Designing a minibinder for a GyrI-like domain-containing protein from Clostridiaceae

Target sequence: MGLPEPNIVELDTFKIIGTKYFGKNQHNEVNKLWDDFYPRIKEIKSRINENKNYGICELFPGSSKFSYISSVKVANSEEVPKNMMCRIIPFSKYALFTHKGSLNSLGQTYEYIYGVWLPNSPYEHSTLPDIEEYDNTYCDDNPEECLINIYIPIKYIQ

Starting binder: MKRSEKQKILRYVLYNIMAIQRMLMYGVSPSTALKKLKKYFKEHNLSDLQSFSKDINVEDFTFEDLDKLQEIAEELEKEIDEEEEEEEEEEE

This is the structural model for those sequences.
Amino acid sequence: MGLPEPNIVELDTFKIIGTKYFGKNQHNEVNKLWDDFYPRIKEIKSRINENKNYGICELFPGSSKFSYISSVKVANSEEVPKNMMCRIIPFSKYALFTHKGSLNSLGQTYEYIYGVWLPNSPYEHSTLPDIEEYDNTYCDDNPEECLINIYIPIKYIQ
Amino acid sequence: MKRSEKQKILRYVLYNIMAIQRMLMYGVSPSTALKKLKKYFKEHNLSDLQSFSKDINVEDFTFEDLDKLQEIAEELEKEIDEEEEEEEEEEE
Repeated sequence: MGLPEPNIVELDTFKIIGTKYFGKNQHNEVNKLWDDFYPRIKEIKSRINENKNYGICELFPGSSKFSYISSVKVANSEEVPKNMMCRIIPFSKYALFTHKGSLNSLGQTYEYIYGVWLPNSPYEHSTLPDIEEYDNTYCDDNPEECLINIYIPIKYIQ
Repeated sequence: MKRSEKQKILRYVLYNIMAIQRMLMYGVSPSTALKKLKKYFKEHNLSDLQSFSKDINVEDFTFEDLDKLQEIAEELEKEIDEEEEEEEEEEE
């Protein structure tokens, strides 16, 4: 079953604080990254949008290694906890896809996004990371029915 | 084959490699994406990619196979860049 067409949206510049993984995820390192990060969120005093967590993923063409940041959105970056980092995500245009389902099915959503929608669109993927916005309230209440907004950075094919 | 068609093919290959990486991240078998790529390589007579795809076991896809797909996509991109350089030199 395919997803409906995405909404084309613009996001203003925002800041995140979180923990980073770089690699191939051969041993479920991204899952461990989240497991280690979740109990430390309370250390982040400037957090906003407290019902949301953010996965920031950057793939590198020509490499099987990727960057993933488990994070929360913040109002400022003045107090970054030990062994955490801050990143600024600049203003950009995105294609917004909404995933309603289990985390186990998220890969199928990405197969549609990258394998079907993007190649047939007037857009190309920009140099910015993908943004995964997790709704903790929805996922906590219904773990098999997670609500995840996926922002794919785009620019027009020139 | 026209250069614009090669660039479209390159984007398709790159995006499907990205899809495969994301499927692997979330524990989803990439077999459907791999079958689609194999068909695509055959339809576009991409000999190097077609040869590679015959050796892929779609049910036992490894990180070494992913590394090889990345290398092949890089080779295709390099071929396109070299054709642009040759055309620019001919116009001078």

All structures and outcomes here were computed, and none was checked by experiment.

Round 1. The binder received Ala19→Leu and Phe63→Tyr. Ala19, in helix 1, had only grazed target Tyr110, Glu111, Tyr114 and Gly115, while Phe63, in helix 4, lay against target Lys24 and Gln26. The pair was predicted to be strongly deleterious and was dropped. No reliable binding pose emerged, though leucine may have been too large for the space beside the target helix.

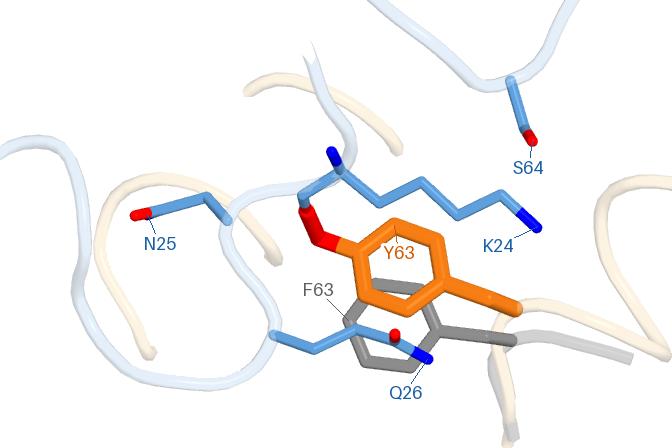
Phe63→Tyr near target Lys24, Asn25, Gln26 and Ser64, with the old side chain gray, the new one orange and target residues blue. These views use one predicted model apiece and draw its polar contacts as dashes; the text follows the consensus of the predictions, so the two can differ.

Round 2. Asn16→Asp changed a helix 1 residue that brushed target Tyr114 and Gly115, and Leu66→Trp a helix 4 residue resting on target Ser64. The modelled interface deteriorated sharply, so the starting design stayed. Asp16 still skimmed Gly115 and Trp66 still met Ser64, leaving the loss unexplained by contacts.

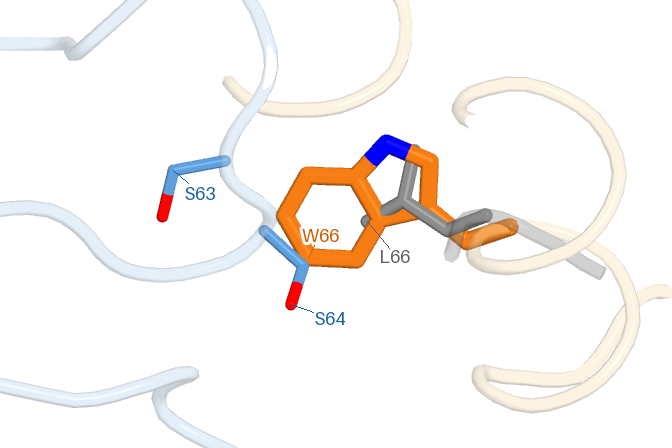
Leu66→Trp beside target Ser63 and Ser64.

Round 3. Tyr15→Leu came with Ala33→Tyr. Tyr15 had packed against target Leu118, Pro119 and His125 and hydrogen-bonded to the His125 backbone; Ala33, in helix 2, scarcely reached target Glu111. This variant was predicted to bind far worse and was discarded. Leu15 lost His125, binder Tyr12 left Pro119, and Tyr33 pressed on target Glu111 and Gly115. The added bulk at 33 may have disturbed the fit, but neither mutation was isolated.

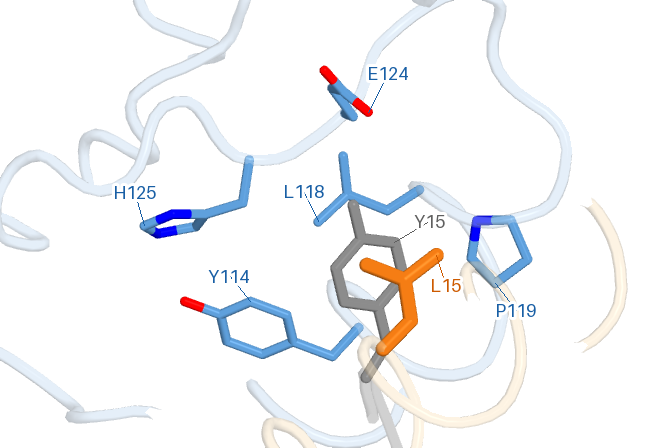
Tyr15→Leu among target Tyr114, Leu118, Pro119 and His125.

Round 4. Arg22→Glu and Lys36→Glu reversed two binder charges. Arg22 had lain against target Cys57, Leu59, Tyr110 and Tyr114, with a hydrogen bond to Tyr110 and salt bridges to Asp130 and Glu132. Lys36 had bonded to the target's Gly115 backbone. Predicted binding was far worse, and neither mutation was kept. Glu22 packed only on Tyr110 and sat near the two target carboxylates, which probably repelled it. Glu36 made no lasting contact.

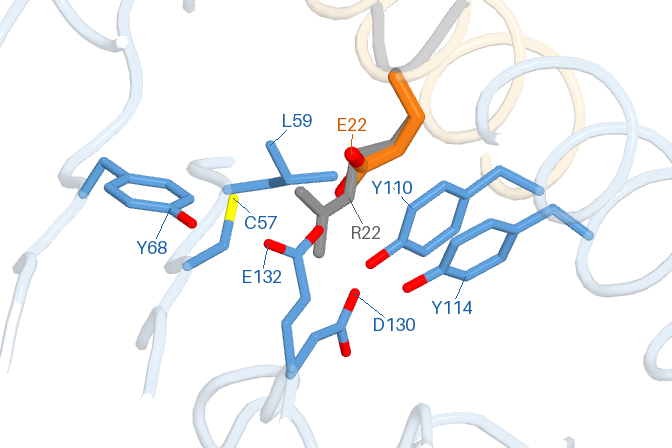
Arg22→Glu near target Tyr110, Asp130 and Glu132.

Round 5. Arg22→Tyr, at the same partly acidic pocket, was paired with Glu74→Val, where the glutamate had touched target Gly62. The modelled interface improved, and this design became the running best. Tyr22 retained all four packing partners and hydrogen-bonded to Asp130, suggesting that a ring with a hydroxyl could stand in for the salt bridges. Val74 stayed on Gly62, and binder Leu14, Gln21 and Gln70 gained contacts along the same target loop. Either mutation could have supplied the gain.

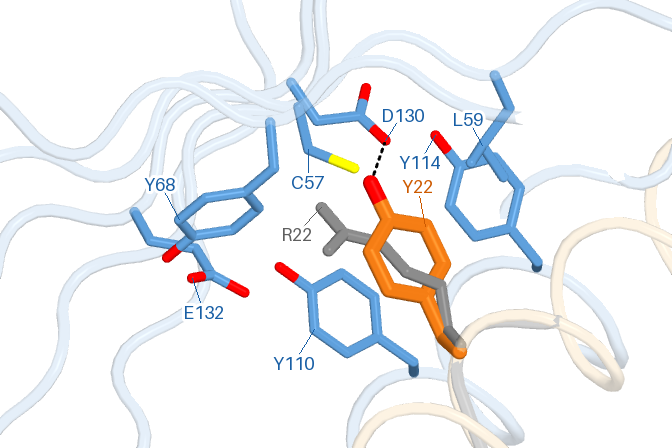
Arg22→Tyr among target Cys57, Leu59, Tyr110, Tyr114 and Asp130.

Round 6. Tyr15→Arg and Phe63→Ala removed two binder rings, the first from target Tyr114, Leu118, Pro119 and His125, the second from target Lys24 and Gln26. The combination was predicted to be deleterious and was set aside. Arg15 held Leu118 and Pro119 and bonded to the backbone of target Leu118 and Tyr123, while Ala63 reached only Lys24. Reduced packing at 63 was one plausible cause.

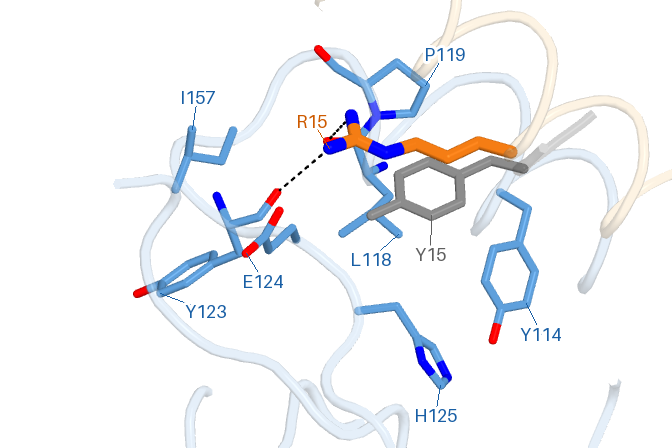
Tyr15→Arg near target Leu118, Pro119, Tyr123 and His125.

Round 7. Tyr12→Trp enlarged a residue lying on target Pro119, and Val28→Ser altered a loop residue touching target Gly107 and Gln108. The predicted effect was neutral, leaving the running best unchanged. Trp12 kept the proline contact, and Ser28 traded its packing for a hydrogen bond to the target's Asn104 backbone. Both sites appeared tolerant.

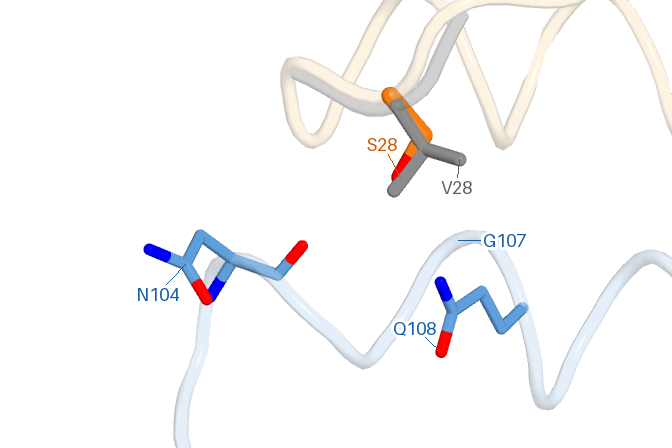
Val28→Ser beside target Asn104, Gly107 and Gln108.

Round 8. Gln21→Leu and Tyr22→Leu replaced neighbours in helix 1. Gln21 had touched target Leu59 and bonded to the Ser64 backbone, and Tyr22 had filled the pocket by target Asp130. The design was predicted to bind worse and went no further. Leu21 packed on target Ser64 and Phe66; Leu22 kept Leu59, Tyr110 and Tyr114 but lost Cys57 and Asp130. Neither side chain could hydrogen-bond, which may have been the cost.

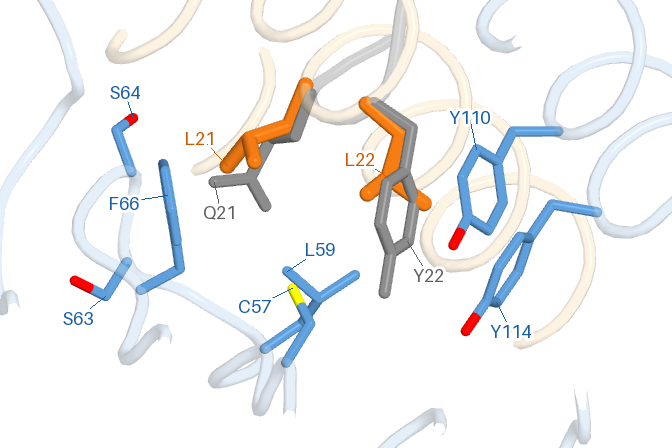
Gln21→Leu and Tyr22→Leu near target Leu59, Ser64, Phe66, Tyr110 and Tyr114.

Round 9. Met18→Arg changed a helix 1 residue packed against target Leu59 and Tyr114, and Ile72→Met one with no stable target contact. The modelled interface held level, and the running best stood. Arg18 preserved the packing and added hydrogen bonds to target Tyr114 and His125 and a salt bridge to Asp130, while Met72 stayed out of contact. The cost of burying a charge perhaps offset these bonds.

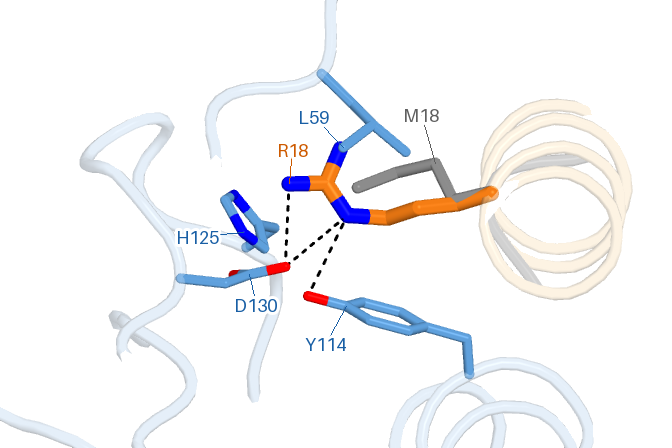
Met18→Arg among target Leu59, Tyr114, His125 and Asp130.

Round 10. Tyr22→Arg restored the original residue in place of the ring bonded to target Asp130, alongside Phe63→Tyr at target Lys24 and Gln26. Together they were predicted to be neutral and were not adopted. Arg22 recovered both salt bridges, and Tyr63 added a bond to the target's Asn25 backbone. Either arginine or tyrosine thus seemed to suit position 22, and the tolerance of Tyr63 pointed to Leu19 as the likelier problem in round 1.

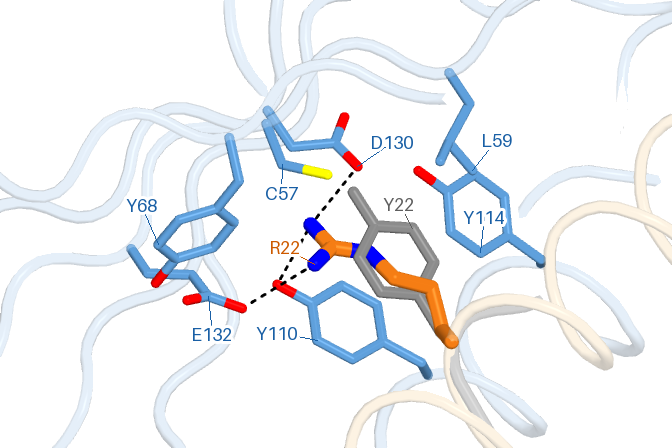
Tyr22→Arg near target Tyr110, Tyr114, Asp130 and Glu132.

Round 11. Asn16→Leu, at the fringe of target Tyr114 and Gly115, accompanied Met18→Arg, where methionine lay on target Leu59 and Tyr114. Predicted binding was about the same, so neither was retained. Arg18 repeated its polar network, Leu16 merely grazed Gly115, and binder Lys36 switched to a salt bridge with target Glu111. Asparagine was apparently not required at 16.

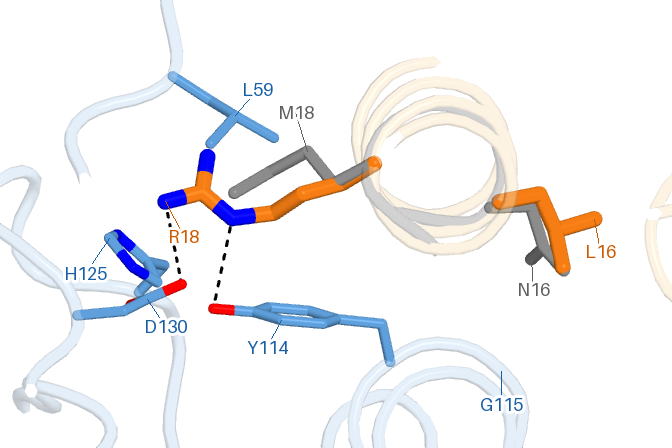
Asn16→Leu and Met18→Arg near target Tyr114, Gly115, His125 and Asp130.

Round 12. Tyr22→Gly removed the side chain from the pocket by target Asp130. Asp67→Arg replaced a helix 4 residue that had formed a salt bridge with target Lys24 and a hydrogen bond with Ser64. The modelled interface deteriorated severely, and both were rejected. No dependable pose was found. Glycine would probably have emptied the pocket and loosened the helix, and arginine may have repelled Lys24.

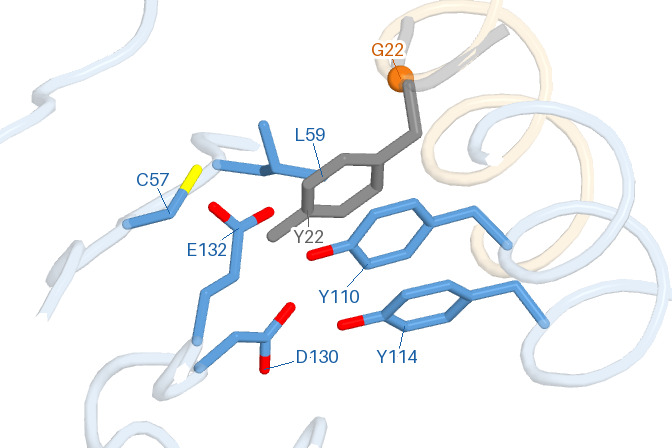
Tyr22→Gly at the site formed by target Cys57, Leu59, Tyr110, Tyr114 and Asp130.

Round 13. Arg11→Phe was combined with Val28→Ala. Arg11 had paired with target Glu124 and touched Ile157, and Val28 had rested on target Gly107 and Gln108. The pair was predicted to be neutral and was not carried forward. Phe11 lost steady contact and Ala28 nearly did, but binder Arg3 took over Glu124 and Ile157, possibly compensating.

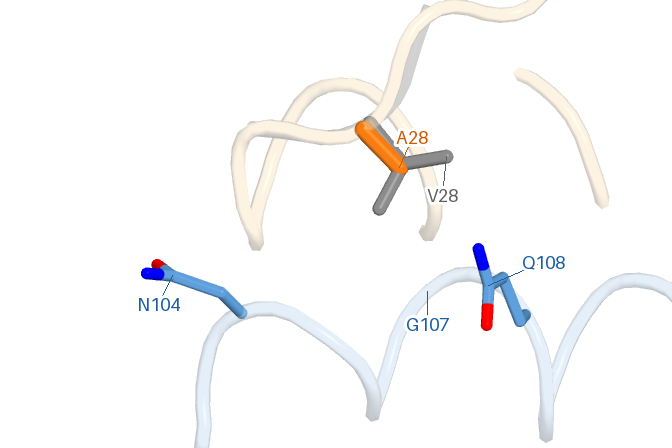
Val28→Ala beside target Asn104, Gly107 and Gln108.

Round 14. Met18→Arg, over target Leu59 and Tyr114, was joined by Gln70→Lys. Gln70, in helix 4, had packed along target Gly62 to Ser64 and bonded to the Gly62 and Ser63 backbone. These mutations were predicted to be beneficial and gave a new running best. Arg18 again engaged target Tyr114, His125 and Asp130, while Lys70 bonded to the backbone of target Phe60 and Ser63, its amine well suited to loop carbonyls. Since two earlier Arg18 variants had been neutral, Lys70 or the combination probably made the difference.

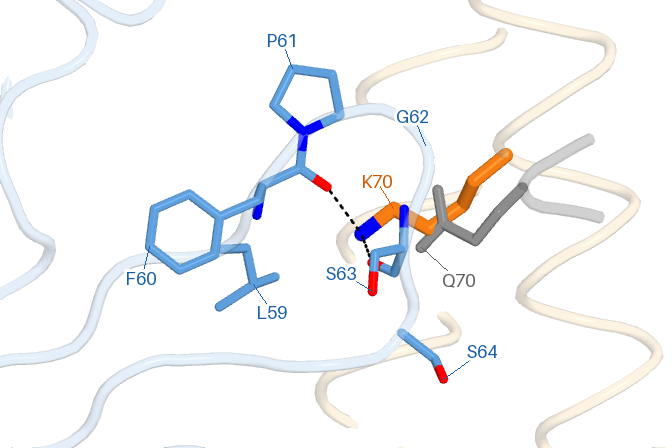
Gln70→Lys against the target loop from Leu59 to Ser64.

Round 15. Tyr15→Asp replaced the ring lying on target Tyr114, Leu118, Pro119 and His125, and Glu92→Gln changed the binder's last residue, which had no steady contact. The design was predicted to bind about as well, and the running best remained. Asp15 kept only Leu118 and Pro119, and binder Arg18 lost its bonds to target Tyr114 and Asp130. The contacts did not explain this tolerance, which cast suspicion on Tyr33 and Ala63 in rounds 3 and 6.

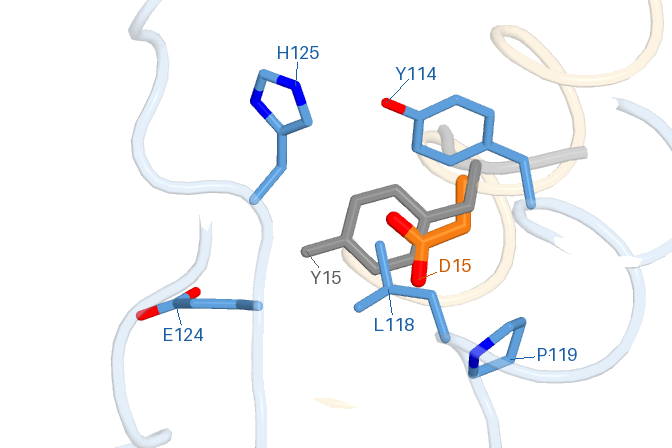
Tyr15→Asp near target Tyr114, Leu118, Pro119 and His125.

Round 16. Lys8→Ala in helix 1 and Glu86→Ala in helix 4 removed charges that had no persistent target partner. The modelled interface was essentially unchanged, and neither was kept. The alanines made no steady contact either, consistent with both sites lying outside the interface.

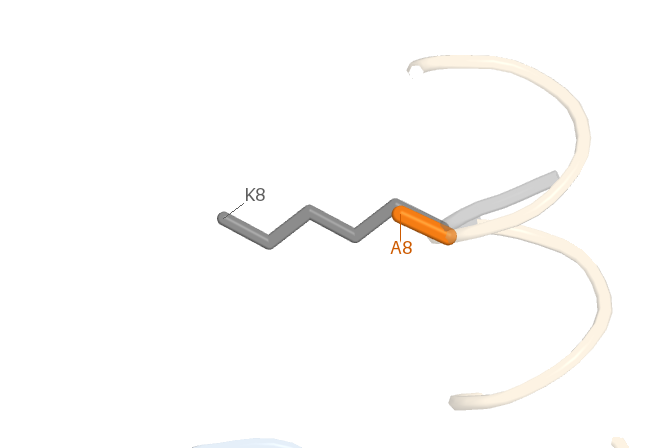
Lys8→Ala, with no target residue close enough to be drawn.

The best design overall came from round 14 and carried Met18→Arg, Arg22→Tyr, Gln70→Lys and Glu74→Val. It had a confidently modelled interface and was predicted to bind better than the starting design.

Final binder: MKRSEKQKILRYVLYNIRAIQYMLMYGVSPSTALKKLKKYFKEHNLSDLQSFSKDINVEDFTFEDLDKLKEIAVELEKEIDEEEEEEEEEEE

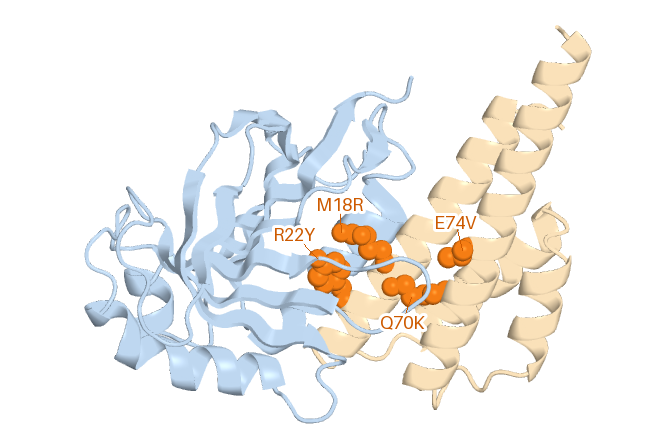
The whole final complex, with the target pale blue, the binder pale orange and side chains that differ from the start as orange spheres.

Against this target, the predictions favored a long side chain with a hydrogen-bond donor, tyrosine or arginine, at binder position 22, packed among target Cys57, Tyr110 and Tyr114 and reaching Asp130. Beside it, Arg18 and Gln21 supplied polar contacts. On helix 4, they favored an aromatic residue at 63, Asp67 opposite target Lys24, and Lys70 against the backbone of the target's Phe60 to Ser64 loop. Binder positions 11, 12, 15 and 28 touched the target but accepted substitutions.

The predictions disfavored designs with glutamate, leucine or glycine at binder position 22, bulkier residues at 19, 33 or 66, aspartate at 16, or reversed charges at 36 or 67. Because mutations always came in pairs, these single-position preferences remain inferences.